The target was a bacterial addiction module toxin of the RelE/StbE family: MNRDIVWTTQFKKDYKLALKRHLNIDLLDDIIRALSRGETLPEKNKDHALSGDWIGHRECHIQPDWLLVYRIEDDVLVLTLARTGTHSDLFGK

The starting binder was an antibody Fv: VH: EVQLVQSGAEVKKPGSSVKVSCKASGYTFSNNYFSWVRQAPGQGLEWMGEILMLLGFTYYAQKFQGRVTITADESTSTAYMELSSLRSEDTAVYYCARFGNQKGKPKEYWGQGTLVTVSS VL: NFMLTQPHSVSESPGKTVTISCTRSSGKISSKTVQWYQQRPGSAPTTVIYRNGKRASGVPDRFSGSIDSSSNSASLTISGLKTEDEADYYCQSVDSSTGSDVFGGGTKLTVL

A model of the two together, with the target as the first chain:
Amino acid sequence: MNRDIVWTTQFKKDYKLALKRHLNIDLLDDIIRALSRGETLPEKNKDHALSGDWIGHRECHIQPDWLLVYRIEDDVLVLTLARTGTHSDLFGK
Amino acid sequence: EVQLVQSGAEVKKPGSSVKVSCKASGYTFSNNYFSWVRQAPGQGLEWMGEILMLLGFTYYAQKFQGRVTITADESTSTAYMELSSLRSEDTAVYYCARFGNQKGKPKEYWGQGTLVTVSS
Amino acid sequence: NFMLTQPHSVSESPGKTVTISCTRSSGKISSKTVQWYQQRPGSAPTTVIYRNGKRASGVPDRFSGSIDSSSNSASLTISGLKTEDEADYYCQSVDSSTGSDVFGGGTKLTVL
């Protein structure tokens, strides 16, 4: 059983940027696959809920400074890919 | 109505390649994984690999790494599995499957299977 | 790499209960979810249990799944056996190191 995967317009832009930076997309793929399957991510990915403007979303670390922001809606079995990129890209600095 | 329809049975010689297609009809399956599983006569299920059409992500079982190539054509909602350097032990029924949901309930779809026979 | 080991066959009478085991050879069975598939002769497999113990749509409540961390195994339990339950049953989980799906060897259930 797998969650259907959708992405936001901003994630699509973030993903294109990750490709231009030559980030190892296999690492992103591994995490998306695990989340789609309903698996718990390993502790190294520091998966956690977000608050404030991102309430209802979760964040995990693909690498130390490469993040995935996502949302799970299990009443409709959907995984939404919201953002990916560095902490600076996503949260400013 | 959603169906996965696979290409027809094939007879192949050792050393050749086979490419099996799996067409989704009813709606697009690009937002979930298409998996390939085979079953030799009288044997169990063996996972070969999968593709997420949306992002082009592929995974291959280590046993088949280097011999299997999984691709997709989003415009036709079709996934392909190509197995090269065929041997007699590759004789099997090859299934495609897509795991997802319908109206928030888990719903799986399996193709009808494609028999590939490898004989000298 | 790990294996999922199932008994080759089990048999039981209609109305009785059967349990099919699925033992993981390395790594914790609980680290990934376990699915169970039913396959009748000449047909593609269908899911009966997903995420360890959730029944797929249309599956009767006499089918249940569980995990036992102490024996590093999963179990499919079918109570009130019916002749229509006669099939091959496969457990499946994921190898976290490679992302590969791993199927158990399959169990032939005979209902006599």

The site spanned the target's N-terminal segment (Met1 to Trp7), the helix carrying Asp29, Asp30, Arg33 and Arg37, and nearby residues including Glu39 and Leu77. Binder residues are labelled HC (heavy chain) or LC (light chain), and unlabelled residues belong to the target. Numbering is sequential along each chain. All structures and outcomes were computed rather than measured, and may be mistaken.

## Trial 1: HC position 57

HC p.Phe57Thr replaced a CDR-H2 ring that rested against Ile25, Asp29 and Ile32. The variant was predicted to bind far more tightly and became the working design. Threonine kept only the Asp29 contact, which HC Tyr59 no longer packed against, while HC Leu55 reached Ile32 and LC Arg51 formed a salt bridge with Asp74. A small polar residue probably suited the acidic surface and let neighbouring side chains settle.

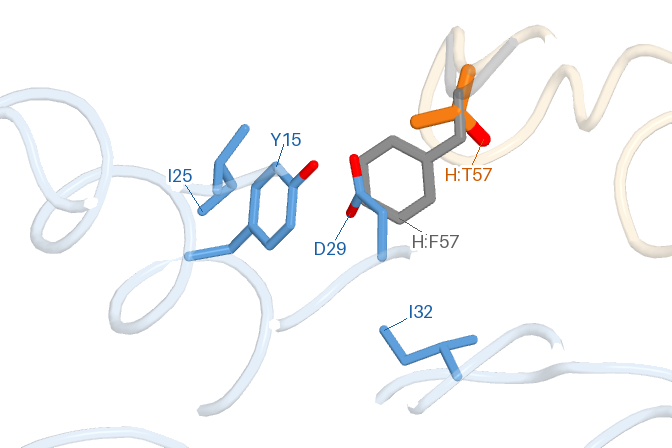
HC p.Phe57Thr near Tyr15, Ile25, Asp29 and Ile32, with the old side chain gray, the new one orange and target residues blue. Dashes in these pictures mark polar contacts in a single prediction; only those that persist from model to model count as bonds in the text.

## Trial 2: HC 27 and 54, LC 99

This trial combined HC p.Tyr27Arg, HC p.Leu54Phe and LC p.Gly99Leu. The tyrosine had no lasting target contact, the leucine lay against Ile5 and Trp7, and the glycine backbone hydrogen-bonded to Arg33. Predicted affinity was far lower than for the working design. HC Arg27 found no partner, and LC Leu99 added contact with Asp30. HC Phe54 met Trp7 and Lys12, but both it and HC Leu52 left Ile5. Disturbed hydrophobic packing may explain the loss, although no mutation was isolated.

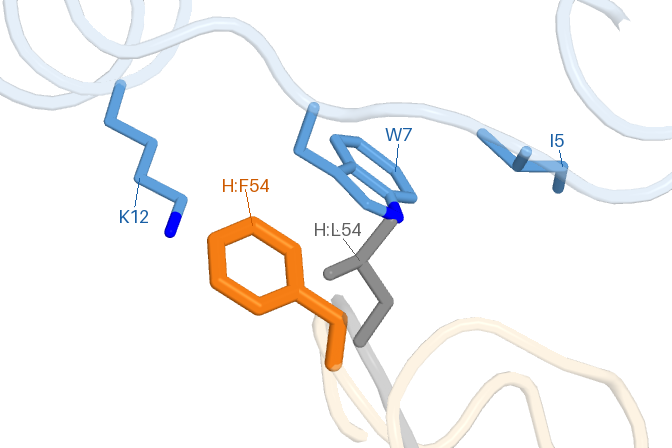
HC p.Leu54Phe beside Ile5, Trp7 and Lys12.

## Trial 3: LC position 94

LC p.Val94Asp put an acid where valine had packed against Arg37. The variant was expected to be a far weaker binder. No reliable complex emerged, so its contacts were unknown. Aspartate can pair with arginine, but here the cost of removing water from its charge may have outweighed any attraction.

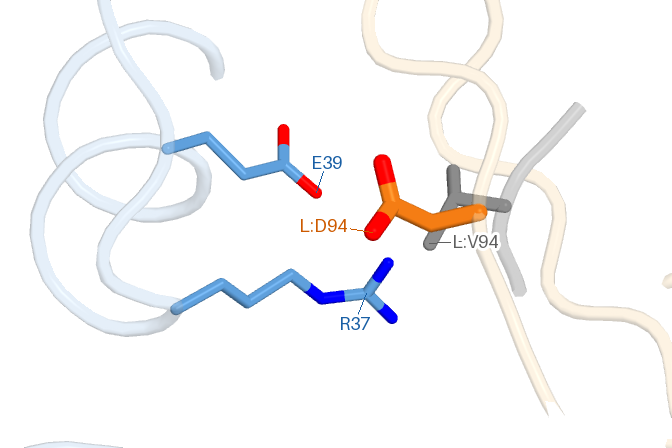
LC p.Val94Asp laid onto the earlier design's pose, with Arg37 and Glu39.

## Trial 4: HC 101 and 104, LC 101

HC p.Asn101Tyr, HC p.Gly104Val and LC p.Asp101Gln came together. The asparagine hydrogen-bonded to Asp4 and touched Leu77, the glycine grazed Asp75 and Val76, and the aspartate formed a salt bridge with Arg37. The combination scored far below the working design. HC Tyr101 lay against Met1 and Leu77 without bonding to Asp4, HC Val104 made no stable contact, and LC Gln101 only brushed Arg37. The lost polar interactions were plausible causes, but their effects could not be separated.

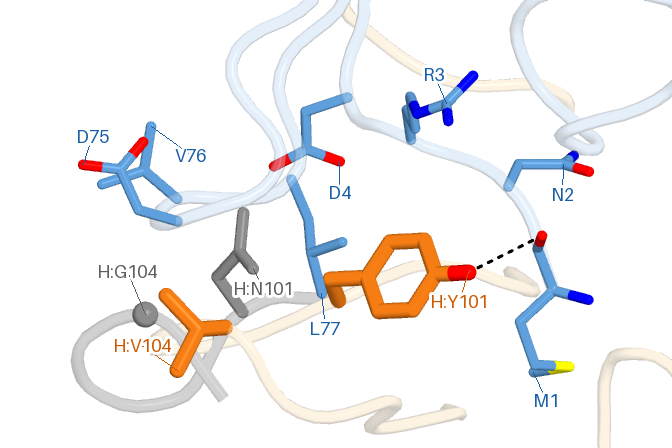
HC p.Asn101Tyr and HC p.Gly104Val with Met1 to Asp4 and Asp75 to Leu77.

## Trial 5: HC position 106

HC p.Pro106Leu changed a CDR-H3 residue seated against Met1 and Leu77. Predicted affinity was about the same, and proline was retained. Leucine only skimmed Met1, Asn2 and Leu77, while HC Tyr33 picked up Met1 and LC Tyr50 shifted from Met1 to Asn2. The gains and losses may have cancelled.

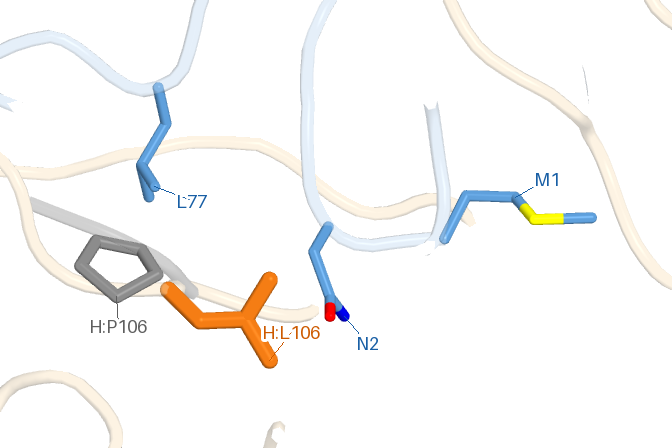
HC p.Pro106Leu near Met1, Asn2 and Leu77.

## Trial 6: HC 32 and 54, LC 50

The mutations were HC p.Asn32Arg, HC p.Leu54Tyr and LC p.Tyr50Ile. The asparagine hydrogen-bonded to Asn2, Asp4 and the Arg3 backbone, the leucine contacted Ile5 and Trp7, and the tyrosine touched Met1. The variant was predicted to bind far more weakly and could not be placed reliably on the target. Crowding by the larger HC side chains was one possible cause.

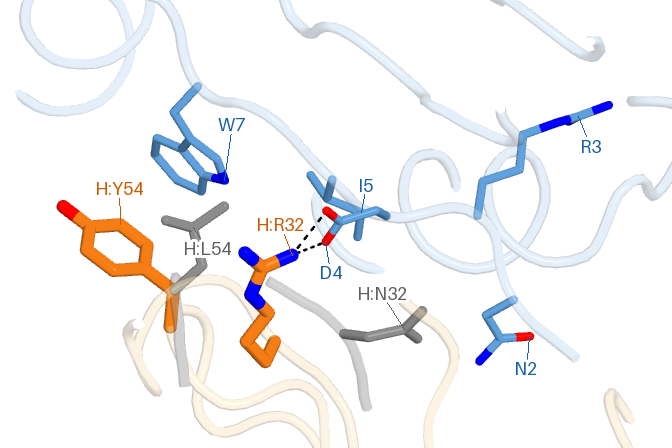
HC p.Asn32Arg and HC p.Leu54Tyr with Asn2 to Ile5 and Trp7.

## Trial 7: HC 32 and 99, LC 99

HC p.Asn32Ala was joined by HC p.Phe99Leu and LC p.Gly99Gln. The asparagine bonded to Asn2, Arg3 and Asp4, the phenylalanine lightly touched Met1 and Asn2, and the glycine backbone bonded to Arg33. Predicted affinity was higher, and all three mutations entered the working design.

HC Ala32 gave up the asparagine's hydrogen bonds, but HC Leu99 packed against Asn2 and paired with it backbone to backbone, while the HC Asn101 backbone bonded to Asp4. LC Gln99 kept the Arg33 bond and reached Asp30. HC Asn31 and LC Thr33 also gained packing against Ile5 and Glu39, respectively. Smaller HC side chains may have let the target's N-terminal segment approach more closely, though the credit belonged to the set.

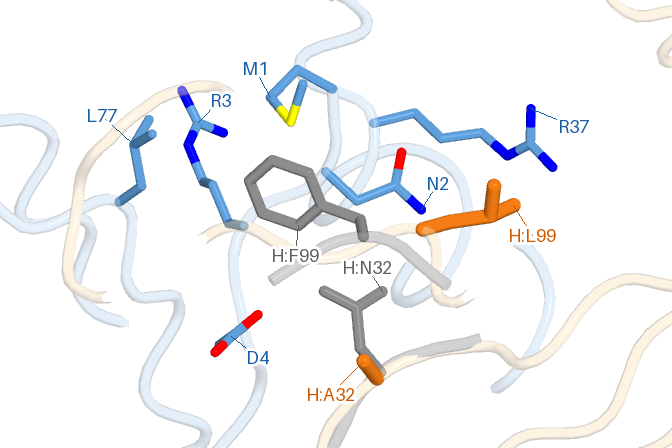
HC p.Phe99Leu and HC p.Asn32Ala with Met1 to Asp4, Arg37 and Leu77.

## Trial 8: HC 99, LC 33 and 99

Two reversions, HC p.Leu99Phe and LC p.Gln99Gly, accompanied LC p.Thr33Tyr. The leucine engaged Asn2, the glutamine met Asp30 and Arg33, and the threonine held Glu39 through packing and hydrogen bonds. This variant scored far below the working design. The Asn2 backbone pairing and Asp30 packing disappeared, and LC Tyr33 left Glu39, merely grazing Arg37 and Gly38. HC Asn101 also lost hydrogen bonds, and LC Asp101 its salt bridge with Arg33. Either ring, or both, may have held the surfaces apart.

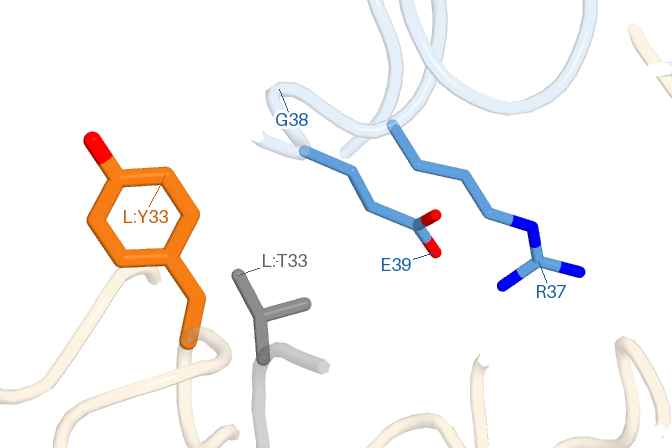
LC p.Thr33Tyr beside Arg37, Gly38 and Glu39.

## Trial 9: HC position 53

HC p.Met53Pro altered a CDR-H2 residue with no persistent target contact. The variant was expected to be a stronger binder and became the working design. Proline made no persistent contact either, so contacts did not explain the gain. Its ring restricts the backbone and may have steadied the loop presenting HC Leu52, HC Leu54 and HC Leu55.

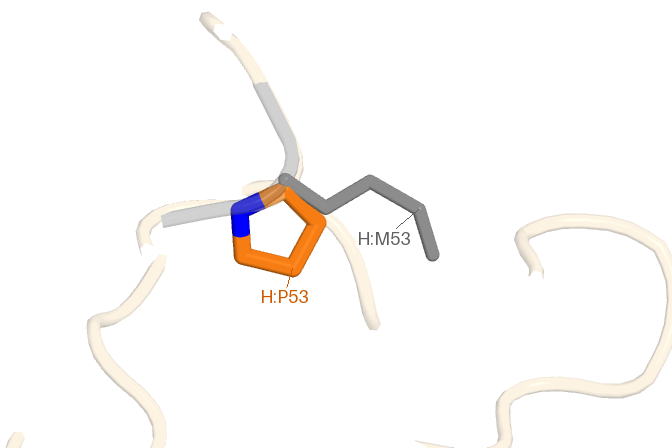
HC p.Met53Pro, with no target residue near enough to be drawn.

## Trial 10: Aspartate at HC 50

HC p.Glu50Asp shortened an acid that formed salt bridges with Arg33 and Arg37. Predicted affinity was lower. Aspartate paired only with Arg33, suggesting that glutamate's extra methylene was needed to reach both arginines.

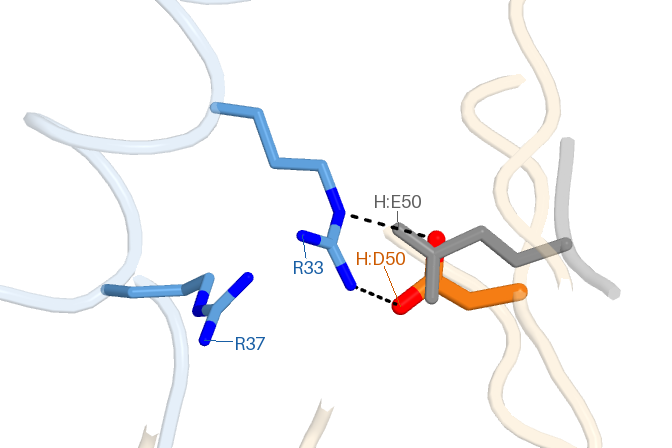
HC p.Glu50Asp with Arg33 and Arg37.

## Trial 11: Tryptophan at HC 50

HC p.Glu50Trp exchanged the same arginine-bridging acid for a large aromatic residue. The variant was predicted to bind far more weakly than the working design. Tryptophan lay against Arg37, but both salt bridges were gone, as were the hydrogen bonds from HC Tyr59 to Asp29 and Asp30. Added bulk probably compounded the loss of charge.

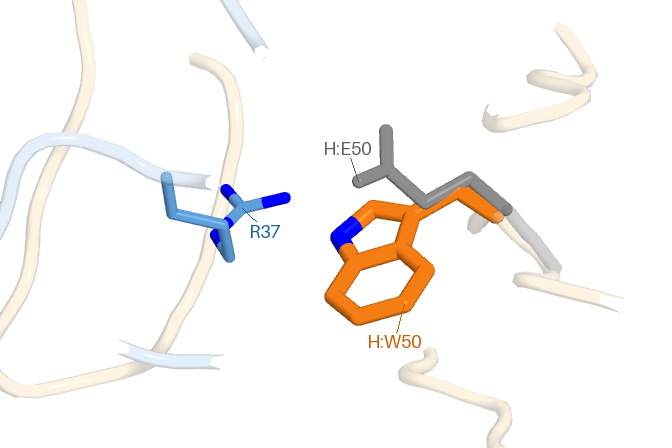
HC p.Glu50Trp near Arg37, with the old binder laid onto the new pose.

## Trial 12: HC position 31

HC p.Asn31Asp added charge to a residue that touched Asp4 and Ile5 and shared a backbone hydrogen bond with Ile5. The variant scored about level with the working design and was not kept. Aspartate preserved those contacts despite the like charge of nearby Asp4, although HC Thr57 lost a hydrogen bond to Asp29. Reliance on the backbone may have made this position tolerant.

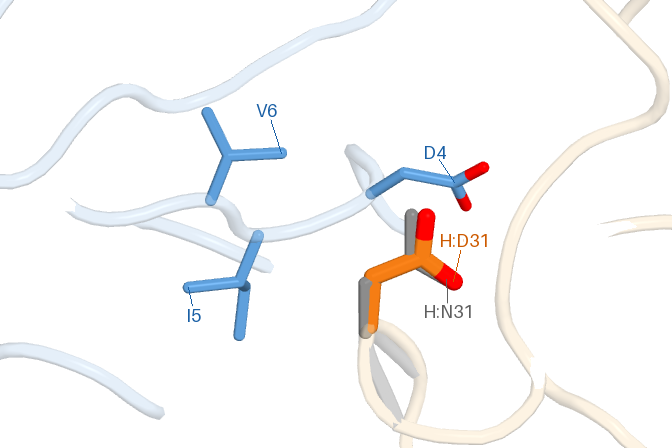
HC p.Asn31Asp beside Asp4, Ile5 and Val6.

## Trial 13: HC position 101

HC p.Asn101Leu replaced a residue that hydrogen-bonded to Asp4 and the backbones of Asn2 and Leu77, while also packing against Leu77. Predicted affinity was far lower. Leucine contacted Met1 and Leu77 but made none of those bonds. Like tyrosine in trial 4, it apparently could not replace a compact amide's hydrogen bonds with packing.

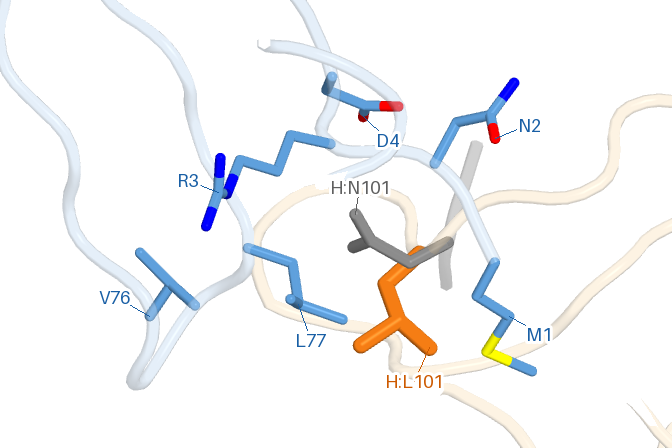
HC p.Asn101Leu with Met1 to Asp4, Val76 and Leu77.

## Trial 14: HC position 104

HC p.Gly104Lys added a long side chain where glycine had brushed Val76 and Leu77. The result was expected to be a far weaker binder. Lysine packed against Val76, but HC Asn101 lost its bond to Asn2, HC Asn31 its packing against Ile5, and HC Thr57 its bond to Asp29. Glycine may have allowed a loop shape or close approach that side chains hindered, consistent with the valine-containing variant in trial 4.

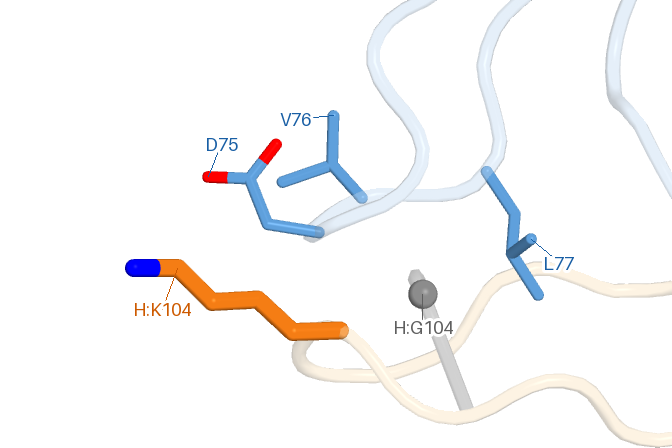
HC p.Gly104Lys near Asp75, Val76 and Leu77.

## Trial 15: HC 33 and 52, LC 50

This trial joined HC p.Tyr33Glu, HC p.Leu52Val and LC p.Tyr50Met. HC Tyr33 contacted Ile5 and Arg33 and bonded to the latter's backbone, HC Leu52 touched Ile5, and LC Tyr50 met Met1. The variant scored far below the working design, with no dependable model of the complex. Reduced hydrophobic cover over Ile5 was a possible but untested explanation.

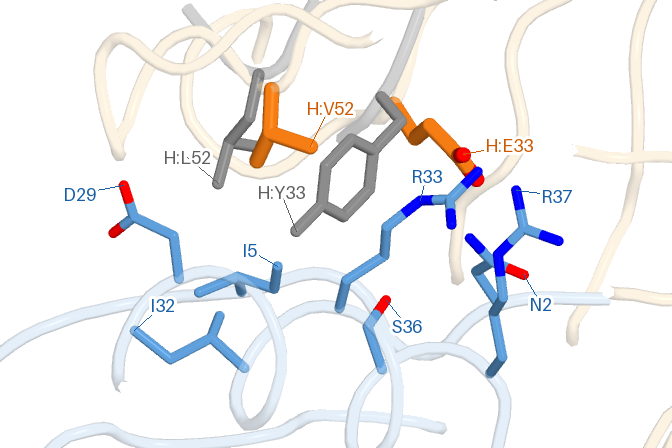
HC p.Tyr33Glu and HC p.Leu52Val laid onto the earlier design's pose, near Ile5, Ile32, Arg33 and Arg37.

## Trial 16: LC position 35

LC p.Gln35Asp changed a residue that scarcely reached Met1. Predicted affinity was essentially unchanged, so glutamine stayed. Aspartate gained a hydrogen bond to the Met1 backbone, perhaps only enough to repay the cost of shedding water.

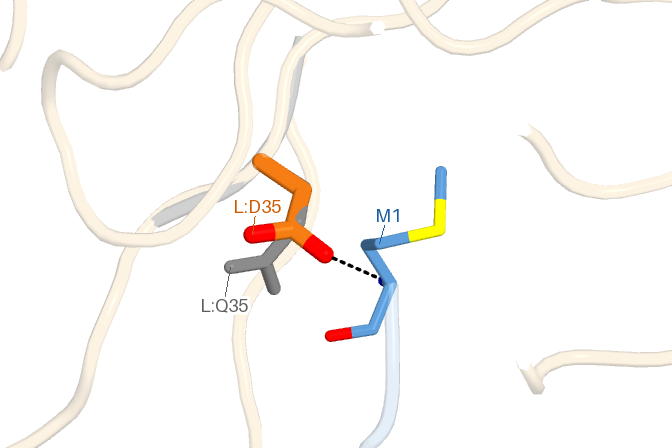
LC p.Gln35Asp beside Met1.

## Trial 17: HC 50, 98 and 106

HC p.Glu50Gln, HC p.Arg98His and HC p.Pro106Tyr were made together. The glutamate bridged Arg33 and Arg37, the arginine paired with Asp4, and the proline rested against Met1 and Leu77. The variant was predicted to bind far more weakly. HC Gln50 made only a hydrogen bond to Arg33, and HC His98 had no lasting contact. HC Tyr106 bonded to the Met1 backbone and touched Asn2, while LC Lys32 paired with Glu39 but approached the like-charged Arg37. The lost HC salt bridges probably outweighed the new contacts, though no single mutation could be blamed.

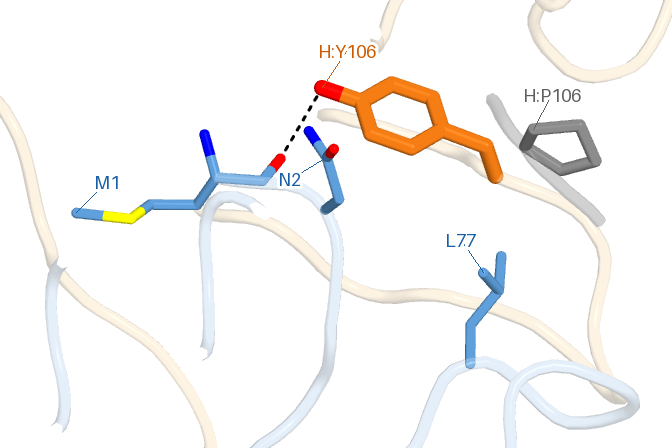
HC p.Pro106Tyr with Met1, Asn2 and Leu77.

## The final design

The best design was the working design from trial 9: VH: EVQLVQSGAEVKKPGSSVKVSCKASGYTFSNAYFSWVRQAPGQGLEWMGEILPLLGTTYYAQKFQGRVTITADESTSTAYMELSSLRSEDTAVYYCARLGNQKGKPKEYWGQGTLVTVSS VL: NFMLTQPHSVSESPGKTVTISCTRSSGKISSKTVQWYQQRPGSAPTTVIYRNGKRASGVPDRFSGSIDSSSNSASLTISGLKTEDEADYYCQSVDSSTQSDVFGGGTKLTVL

It carried HC p.Asn32Ala, HC p.Met53Pro, HC p.Phe57Thr, HC p.Phe99Leu and LC p.Gly99Gln. It was predicted to bind far more tightly than the starting design, with a confidently modelled interface.

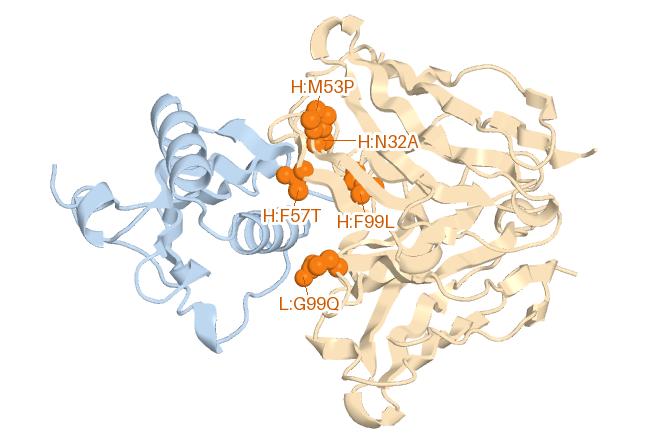
The final complex, with the target pale blue, the binder pale orange and side chains differing from the start as orange spheres.

Along the target's helix, the predictions favored acids facing Arg33 and Arg37: glutamate at HC 50, for its reach and charge, and probably aspartate at LC 101. They preferred nonpolar valine at LC 94 and a small polar threonine at HC 57, beside Asp29.

Along the N-terminal segment, they favored a hydrogen-bonding asparagine at HC 101, with glycine at HC 104 and proline at HC 53 possibly shaping the loops. Less certainly, grouped mutations supported HC Arg98 opposite Asp4, HC Tyr33, HC Leu52 and HC Leu54 over Ile5, LC Thr33 against Glu39, and the compact HC Ala32 and HC Leu99 together with LC Gln99. The changes to avoid were shortening or neutralizing HC Glu50, placing an acid at LC 94, adding bulk at HC 104, and trading the hydrogen bonds of HC Asn101 for hydrophobic contact.